Tuning a helical minibinder against a Patella globin

The target is a globin from Patella, possibly one domain of the full protein: MGCGGSKTKNHKHLIGLLTEDDKHNLQHSWRHFTSQDVVEGGMNIFLYIFKKHPEVKQLFHFVGNGDTSESLKSNHRFRSHVGLFCETISIAVEEIRGLEYVLIFLRDLGTKHNLYGATPKYIQTAGEGITHALRKRLGNKFTSEVESSWNKFYKILAASMIKGMQGDTMTIS

The starting binder is a minibinder of 73 residues: MEEIKRRLRRLEREIKRYLREDDDLYRMFKEMARGIQRLIDAAPDDDEDARRYLEFLVRVLERVLRVVRRFNR

Structure prediction before any mutation:
């Protein structure tokens, strides 16, 4: 597949994959997730990623190789990062019917993450962390249908961010 | 647009209270703020999509500041 120059077509195509049921599942499950301490629940996103992909921990300057889940939970910079990550998800879920602005924003954010050494693999694996944390907090309410909705949703978000990381920026003029 | 400009100026003042200029998040915040200002300067007065996107971007920065404030005092 040729990648350069296809900026807006990918957004509209991927956004069209979300059905009204998907949008309901996303908003309902996320509301349930955020009804409790968001940072406490959200830390499981990164703890899962760090366990599955230990090399990702090295991208976080405030995290040492010897840090345990317990020491990370009290780490102020880690908690702040988790809070910001979850806030980005919250914005995307709240804007689900006007997602184009979110995708433009995420593409720009991707250019900044490239400066910090993050890789497309890290962005791709973050989706596994999100569903893990949702499953852990929601239990049986995190059905396969809800999970499918989250996988579609994250695929859309990640695609835009990865394009930004690869130097594909949206030109507005 | 004047309200968006006011909110942006407030955001830029407030973020300095919590993050140093060499902080990666501060730099990202400043890049976004500059992008918003350029869009304000370039947008035709009747461009409703630009106005909506500007409102969205300001809301994003306001939410970022809230998180930063929570975890940096």
């Amino acid at each position: 597949m040729g990648c350069g120059g296809s900026k807006t077509k990918n957004h509209k195509h991927l956004i069209g994959l979300l059905t009204e049921d998907d949008k309901h599942n996303l908003q309902h499950s996320w509301r349930h997730f955020t009804s409790q301490d968001v940072v406490e629940g959200g830390m499981n996103i990164f703890l899962y990623i760090f366990k599955k992909h230990p090399e990702v921990k090295q991208l976080f300057h405030f995290v040492g190789n010897g840090d345990t889940s317990e020491s990370l939970k009290s780490n102020h910079r880690f908690r702040s990062h988790v809070g910001l990550f979850c806030e980005t998800i919250s914005i995307a879920v709240e804007e689900i019917r006007g997602l184009e602005y979110v995708l433009i924003f995420l593409r720009d954010l991707g250019t900044k993450h490239n400066l910090y050494g993050a890789t497309p693999k890290y962005i791709q694996t973050a989706g596994e962390g999100i569903t893990h944390a949702l499953r852990k907090r929601l239990g049986n309410k995190f059905t396969s249908e809800v999970e499918s909705s989250w996988n579609k949703f994250y695929k859309i978000l990640a695609a835009s961010m990865i394009k930004g990381m690869q130097g594909d920026t949206m030109t507005i003029s | 647009m004047e309200e968006i400009k006011r909110r942006l100026r407030r955001l830029e003042r407030e973020i300095k209270r919590y993050l140093r200029e060499d902080d990666d998040l501060y730099r990202m915040f400043k890049e976004m703020a500059r992008g918003i200002q350029r869009l304000i300067d370039a947008a035709p007065d009747d461009d409703e999509d630009a106005r909506r996107y500007l409102e969205f971007l300001v809301r994003v920065l306001e939410r970022v500041l809230r998180v930063v404030r929570r975890f940096n005092r």

The site is mostly helical. It includes the target's hydrophobic L84, I91, Y101, V102 and F105, its acidic E87, E94 and E95, and a polar stretch containing H76, R77 and S80. The binder faces it mainly with helices 2 and 3. Every structure and effect described here is a prediction, and none rests on a binding measurement. Each variant is built on and compared with the reference, the best design so far, which is initially the starting binder.

1. What does E12Q/N72Y do, with one mutation in helix 1 and one in the C-terminal loop? It is predicted to leave the stability of the complex about the same, so the reference stays. Binder position 12 has no lasting target contact as either residue. N72 only grazes the target's H76 and S80, and the larger tyrosine does little more, also brushing R77. Elsewhere, binder V68 gains contact with target L84, while binder F71 loses target V39.

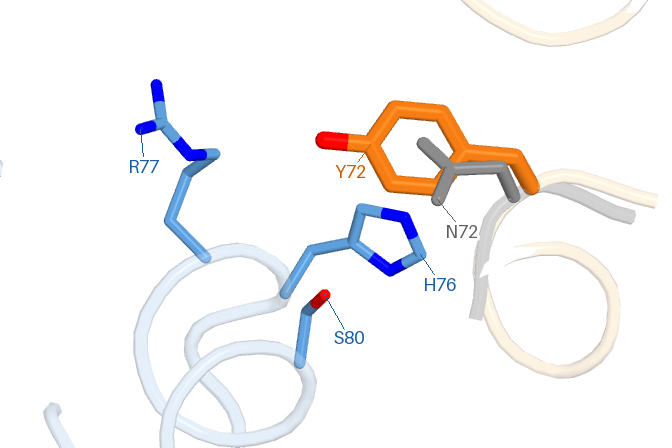
N72Y beside target H76, R77 and S80, with the old side chain gray, the new one orange and target residues blue. Throughout, dashed lines are the polar contacts of just the one model drawn; the text follows the consensus of the predictions, so the two can differ.

2. How does R9E/E12Q, entirely within helix 1, compare? The predicted stability is essentially unchanged, and neither mutation is kept. Neither position engages the target before or after, which probably explains why even a charge reversal passes unnoticed.

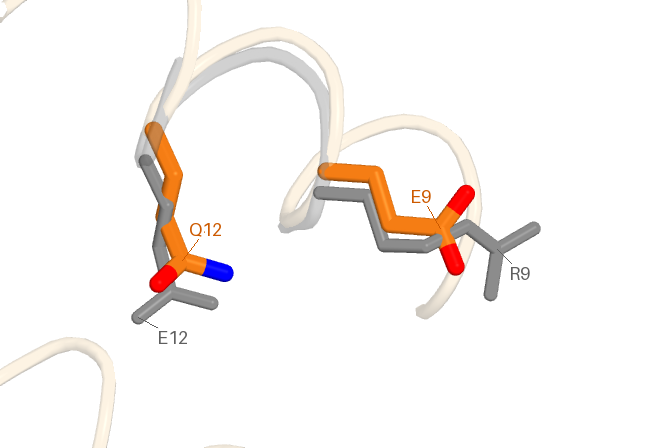
R9E and E12Q, with no target residue near enough to draw.

3. What follows from F56M/V67A in helix 3? This variant is predicted to destabilize the complex greatly and is dropped. In the reference, the binder's F56 ring nestles among target I91, E95, Y101, V102 and F105, while V67 rests on target G83, L84 and E87. The variant cannot be placed reliably on the target. Flexible methionine may replace the flat ring poorly, and alanine may leave a gap, but their effects cannot be separated.

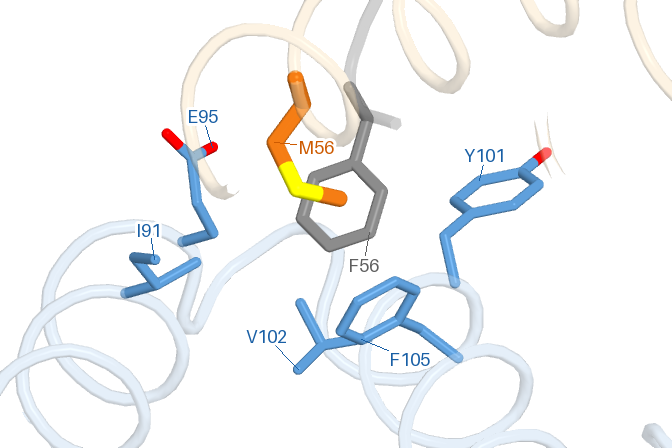
F56M among target I91, E95, Y101, V102 and F105.

4. What about L25F/M32I/F71D, spread over helices 2 and 3? It is predicted to destabilize the complex, and the reference stands. Binder F25 keeps leucine's contact with target L84 and adds S80, and I32 meets target F105 as methionine did. The clearest loss is at binder position 71. Phenylalanine lies against target V39, R79 and S80, with a backbone hydrogen bond to H76, whereas aspartate merely skims S80. Losing that aromatic surface is the likeliest cause, though it is not tested alone.

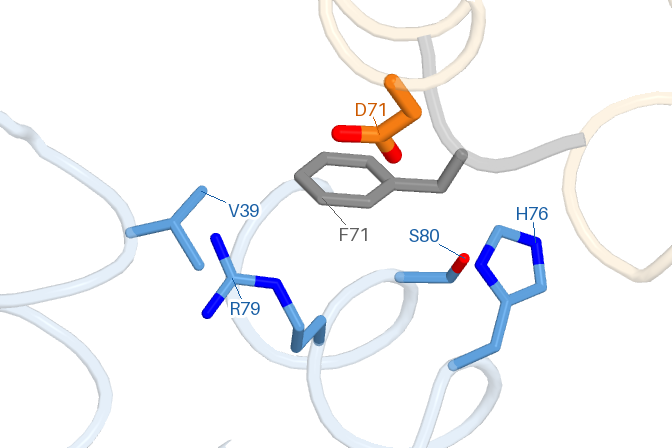
F71D with target V39, H76, R79 and S80.

5. How does the complex respond to D24E/V67A/N72L? The variant is predicted to destabilize it severely and is set aside. No trustworthy binding arrangement emerges. In the reference, binder D24 has no persistent contact and N72 only a faint one, leaving V67 as the main suspect. Target G83 has no side chain, so the binder may need valine's bulk to fill the space above it.

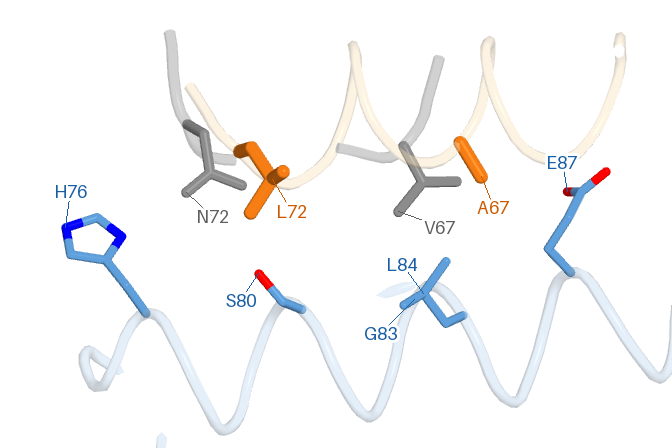
V67A and N72L near target H76, S80, G83, L84 and E87.

6. What is the effect of R52Q/V67T/N72D? These mutations are predicted to destabilize the complex strongly, and none is retained. Binder Q52 stays against target Y101 and adds a hydrogen bond to it, and D72 forms hydrogen bonds with target H76. However, T67 holds only G83 of valine's former partners, the binder shifts, and its L25 leaves target L84. Threonine resembles valine in shape but swaps a methyl for a hydroxyl, so the result suggests that new hydrogen bonds do not make up for lost nonpolar packing here.

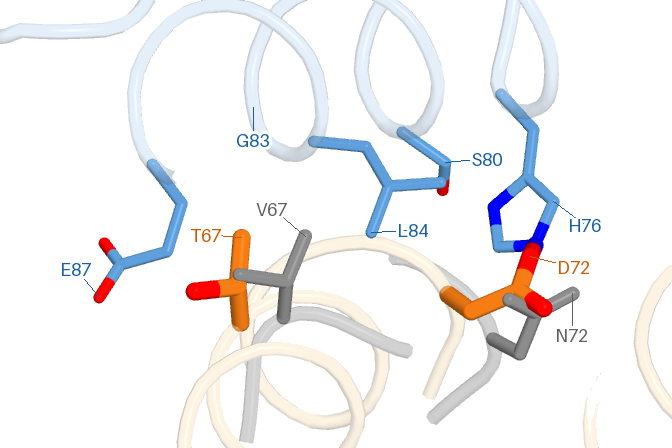
V67T and N72D near target H76, S80, G83, L84 and E87.

7. Where does E12Q/R17E, in helix 1, leave the design? Predicted stability is about level, and the reference is unchanged. Both positions remain out of steady contact with the target. Elsewhere, binder D24 and V68 pick up target H61 and L84 respectively, and binder F56 loses target F105, with no evident net effect.

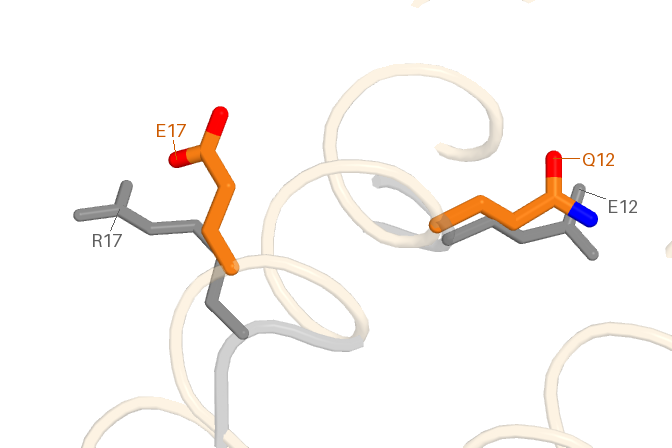
E12Q and R17E, with no target residue within drawing range.

8. What happens with E31K/Y53G/R63P, in helices 2 and 3? The combination is predicted to destabilize the complex heavily and is discarded. It has no dependable modelled position, and each mutation offers a possible reason. Binder E31 lies against target K112, where lysine would bring like charges together. Glycine removes the Y53 ring that covers target Y101 and I104. Proline removes R63's salt bridges to target E87 and E94 and its contact with I91. Glycine and proline also tend to weaken helices.

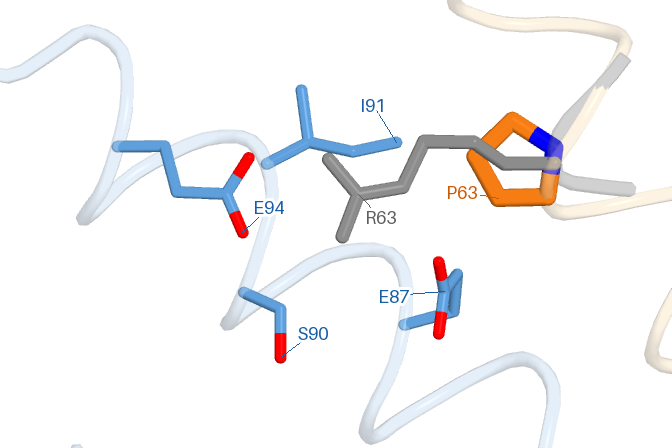
R63P, with the variant laid onto the earlier design's pose, near target E87, S90, I91 and E94.

9. How does R63M/V67N, a turn apart on helix 3, fare? It is predicted to destabilize the complex sharply, so it is not carried forward. Again the binder's placement is uncertain. Methionine could mimic the nonpolar stem of binder R63, but cannot form salt bridges with target E87 and E94. Asparagine puts a polar amide where V67 meets target L84. Either change, or both, could be responsible.

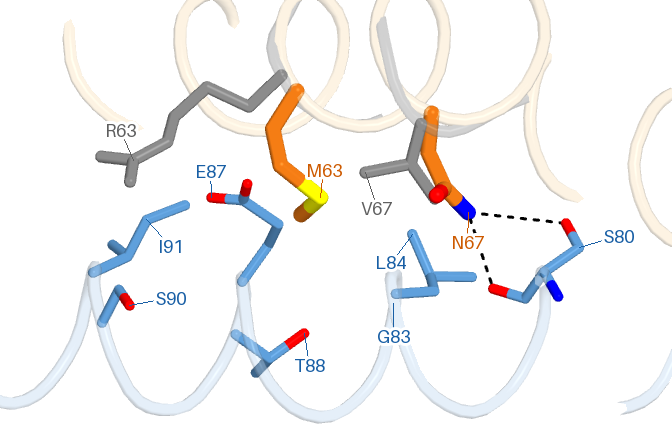
R63M and V67N facing target S80, G83, L84, E87, T88, S90 and I91.

10. What does F56Y/V60W do in the middle of helix 3? The pair is predicted to destabilize the complex greatly and is rejected. In the reference, binder F56 and V60 both press against target I91 and F105, while the variant finds no convincing fit. An added hydroxyl and a much bulkier indole may overcrowd this shared patch.

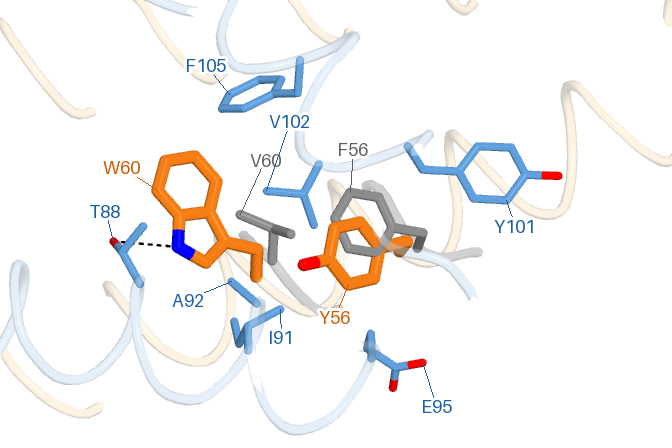
F56Y and V60W with target T88, I91, A92, E95, Y101, V102 and F105.

11. What comes of K16I/D49E/V64S, in helices 1 and 3? This variant is predicted to stabilize the complex greatly and becomes the reference. Binder position 16 stays clear of the target. D49's backbone hydrogen bond to target Y101 gives way to a light touch from E49, and S64 only brushes target L84, against which valine sat. Binder V68 gains contact with L84, but it also does so in variants 1 and 7 without benefit. The contacts do not explain the gain, and no single mutation can be credited.

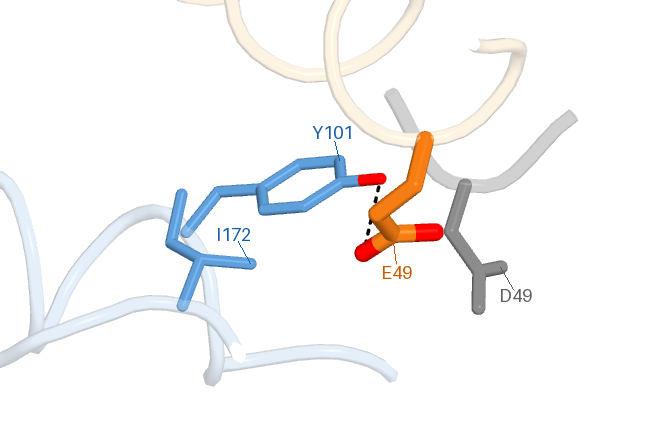
D49E beside target Y101 and I172.

12. How does L25N/F56H, in helices 2 and 3, compare with this reference? It is predicted to destabilize the complex strongly, and neither mutation survives. Binder N25 trades leucine's contact with target L84 for a hydrogen bond to S80. Binder H56 hydrogen bonds to target E95 and keeps Y101 and V102, but loses I91 and F105. As in variant 6, polar bonds appear to be poor compensation for hydrophobic contact.

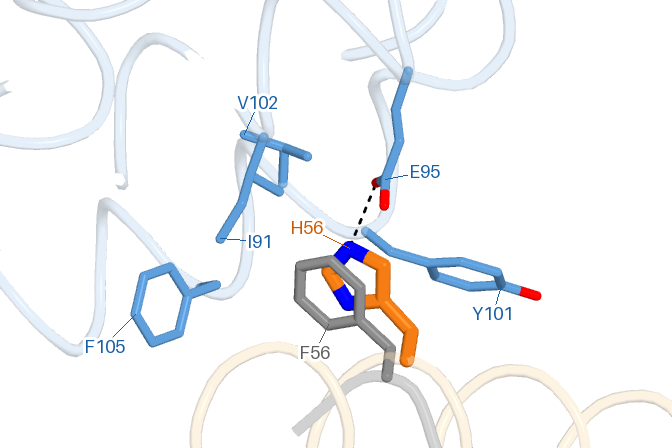
F56H among target I91, E95, Y101, V102 and F105.

13. And F56L/V67S, in helix 3? These mutations are predicted to destabilize the complex by a wide margin, so the reference holds. Binder L56 reaches target Y101 and V102, but no longer I91, E95 or F105. Binder S67 makes only glancing contact with target G83 and L84. Leucine is still hydrophobic, which suggests that position 56 also depends on size and shape, although serine may account for much of the loss.

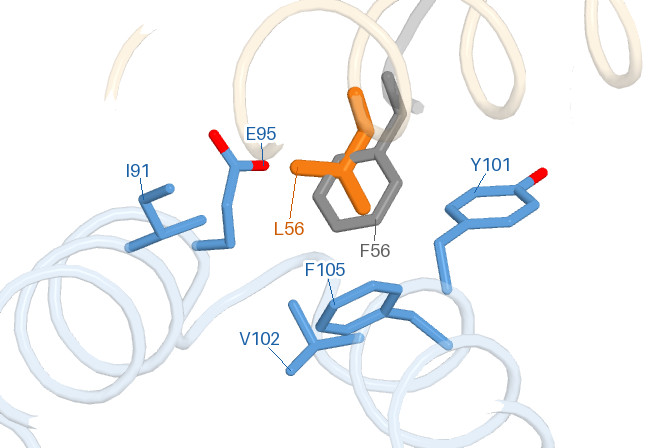
F56L among target I91, E95, Y101, V102 and F105.

14. What does E12Q/N72Y do on the K16I/D49E/V64S background? Here it is predicted to stabilize the complex, and it becomes the reference. Binder position 12 remains uninvolved. N72 has no steady contact in this background, whereas Y72 settles against target H76 and S80. Binder D22 and D23 also gain salt bridges to target R77, while binder V68 loses target L84. The tyrosine is the likelier contributor, though it is never tried alone. The same pair is neutral in variant 1, so its value appears to depend on the rest of the binder.

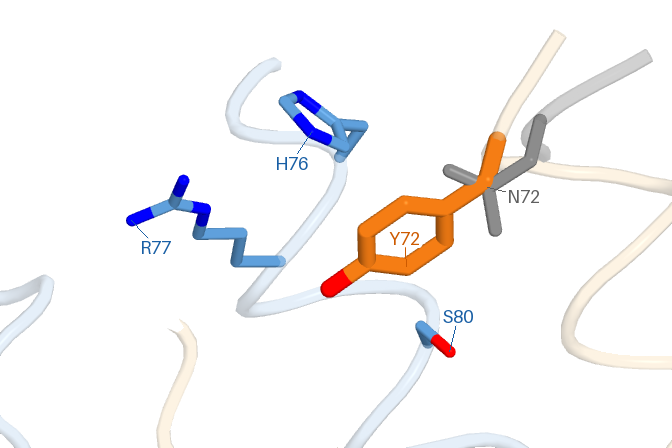
N72Y beside target H76, R77 and S80.

15. What is the result of R9E/R20V, in helix 1 and the loop after it? No appreciable change in stability is predicted, and the reference stays. Binder position 9 is still remote from the target. Valine removes the positive charge of binder R20 from near target R77, and binder V68 regains target L84. However, binder D23 loses its salt bridge to R77, and D24 its hydrogen bond to the backbone of target H61. These gains and losses may cancel.

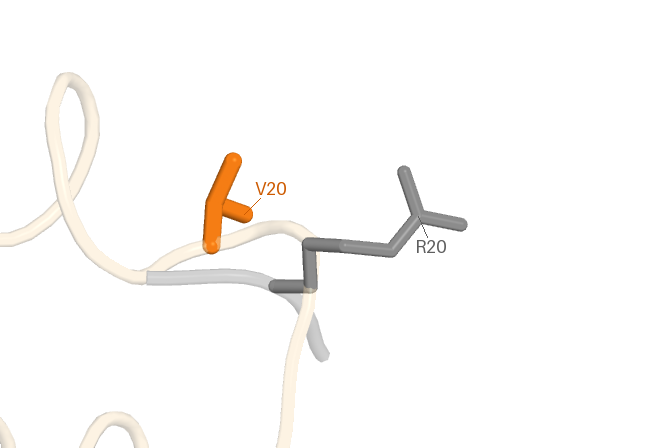
R20V, with the old binder laid onto the new pose and no target residue close enough to draw.

16. How does R17E/R20V/D22G, in the same region, perform? The complex is predicted to be about as stable as before, and the mutations are not adopted. Binder position 17 makes no steady contact. V20 again removes a like charge near target R77, while G22 gives up a salt bridge to it. The binder shifts, its D24 pairs with R77 and loses the bond to the target's H61 backbone, and its V68 meets target L84 as L25 leaves. Neighboring aspartates seem able to stand in for one another.

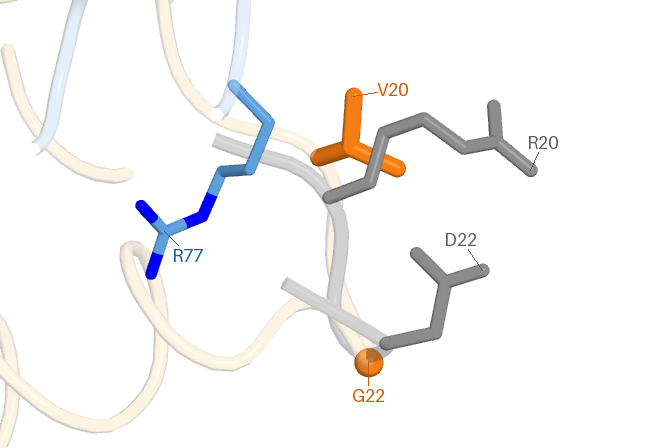
D22G and R20V near target R77.

The best design overall is variant 14, which carries E12Q/K16I/D49E/V64S/N72Y and is predicted to form a far more stable complex than the starting binder, with a confidently modelled interface: MEEIKRRLRRLQREIIRYLREDDDLYRMFKEMARGIQRLIDAAPDDDEEARRYLEFLVRVLERSLRVVRRFYR

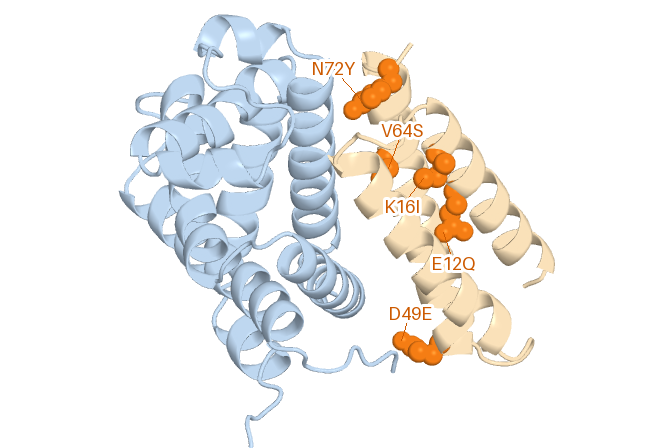
The whole final complex, with the target pale blue, the binder pale orange and side chains that differ from the start as orange spheres.

For this target, the predictions favor a well-fitted hydrophobic face on helix 3. Binder F56 and V60 cover the patch around target I91 and F105, Y53 lies on target Y101, and V67 sits over target G83 and L84. Every variant altering position 56 or 67 is predicted to be far less stable, although each carries other mutations too. Binder L25 and M32 extend this face from helix 2, and aromatic rings at 71 and 72 suit the region around target H76 and S80.

Around that face, the predictions favor complementary charges: binder R59 for target E95, R63 for target E87 and E94, and aspartates at 22 to 24 near target R77. The charge changes tried in helix 1 make little difference, and serine is compatible with position 64. They argue against shrinking or crowding the central side chains, trading their packing for hydrogen bonds, or putting glycine or proline into helix 3.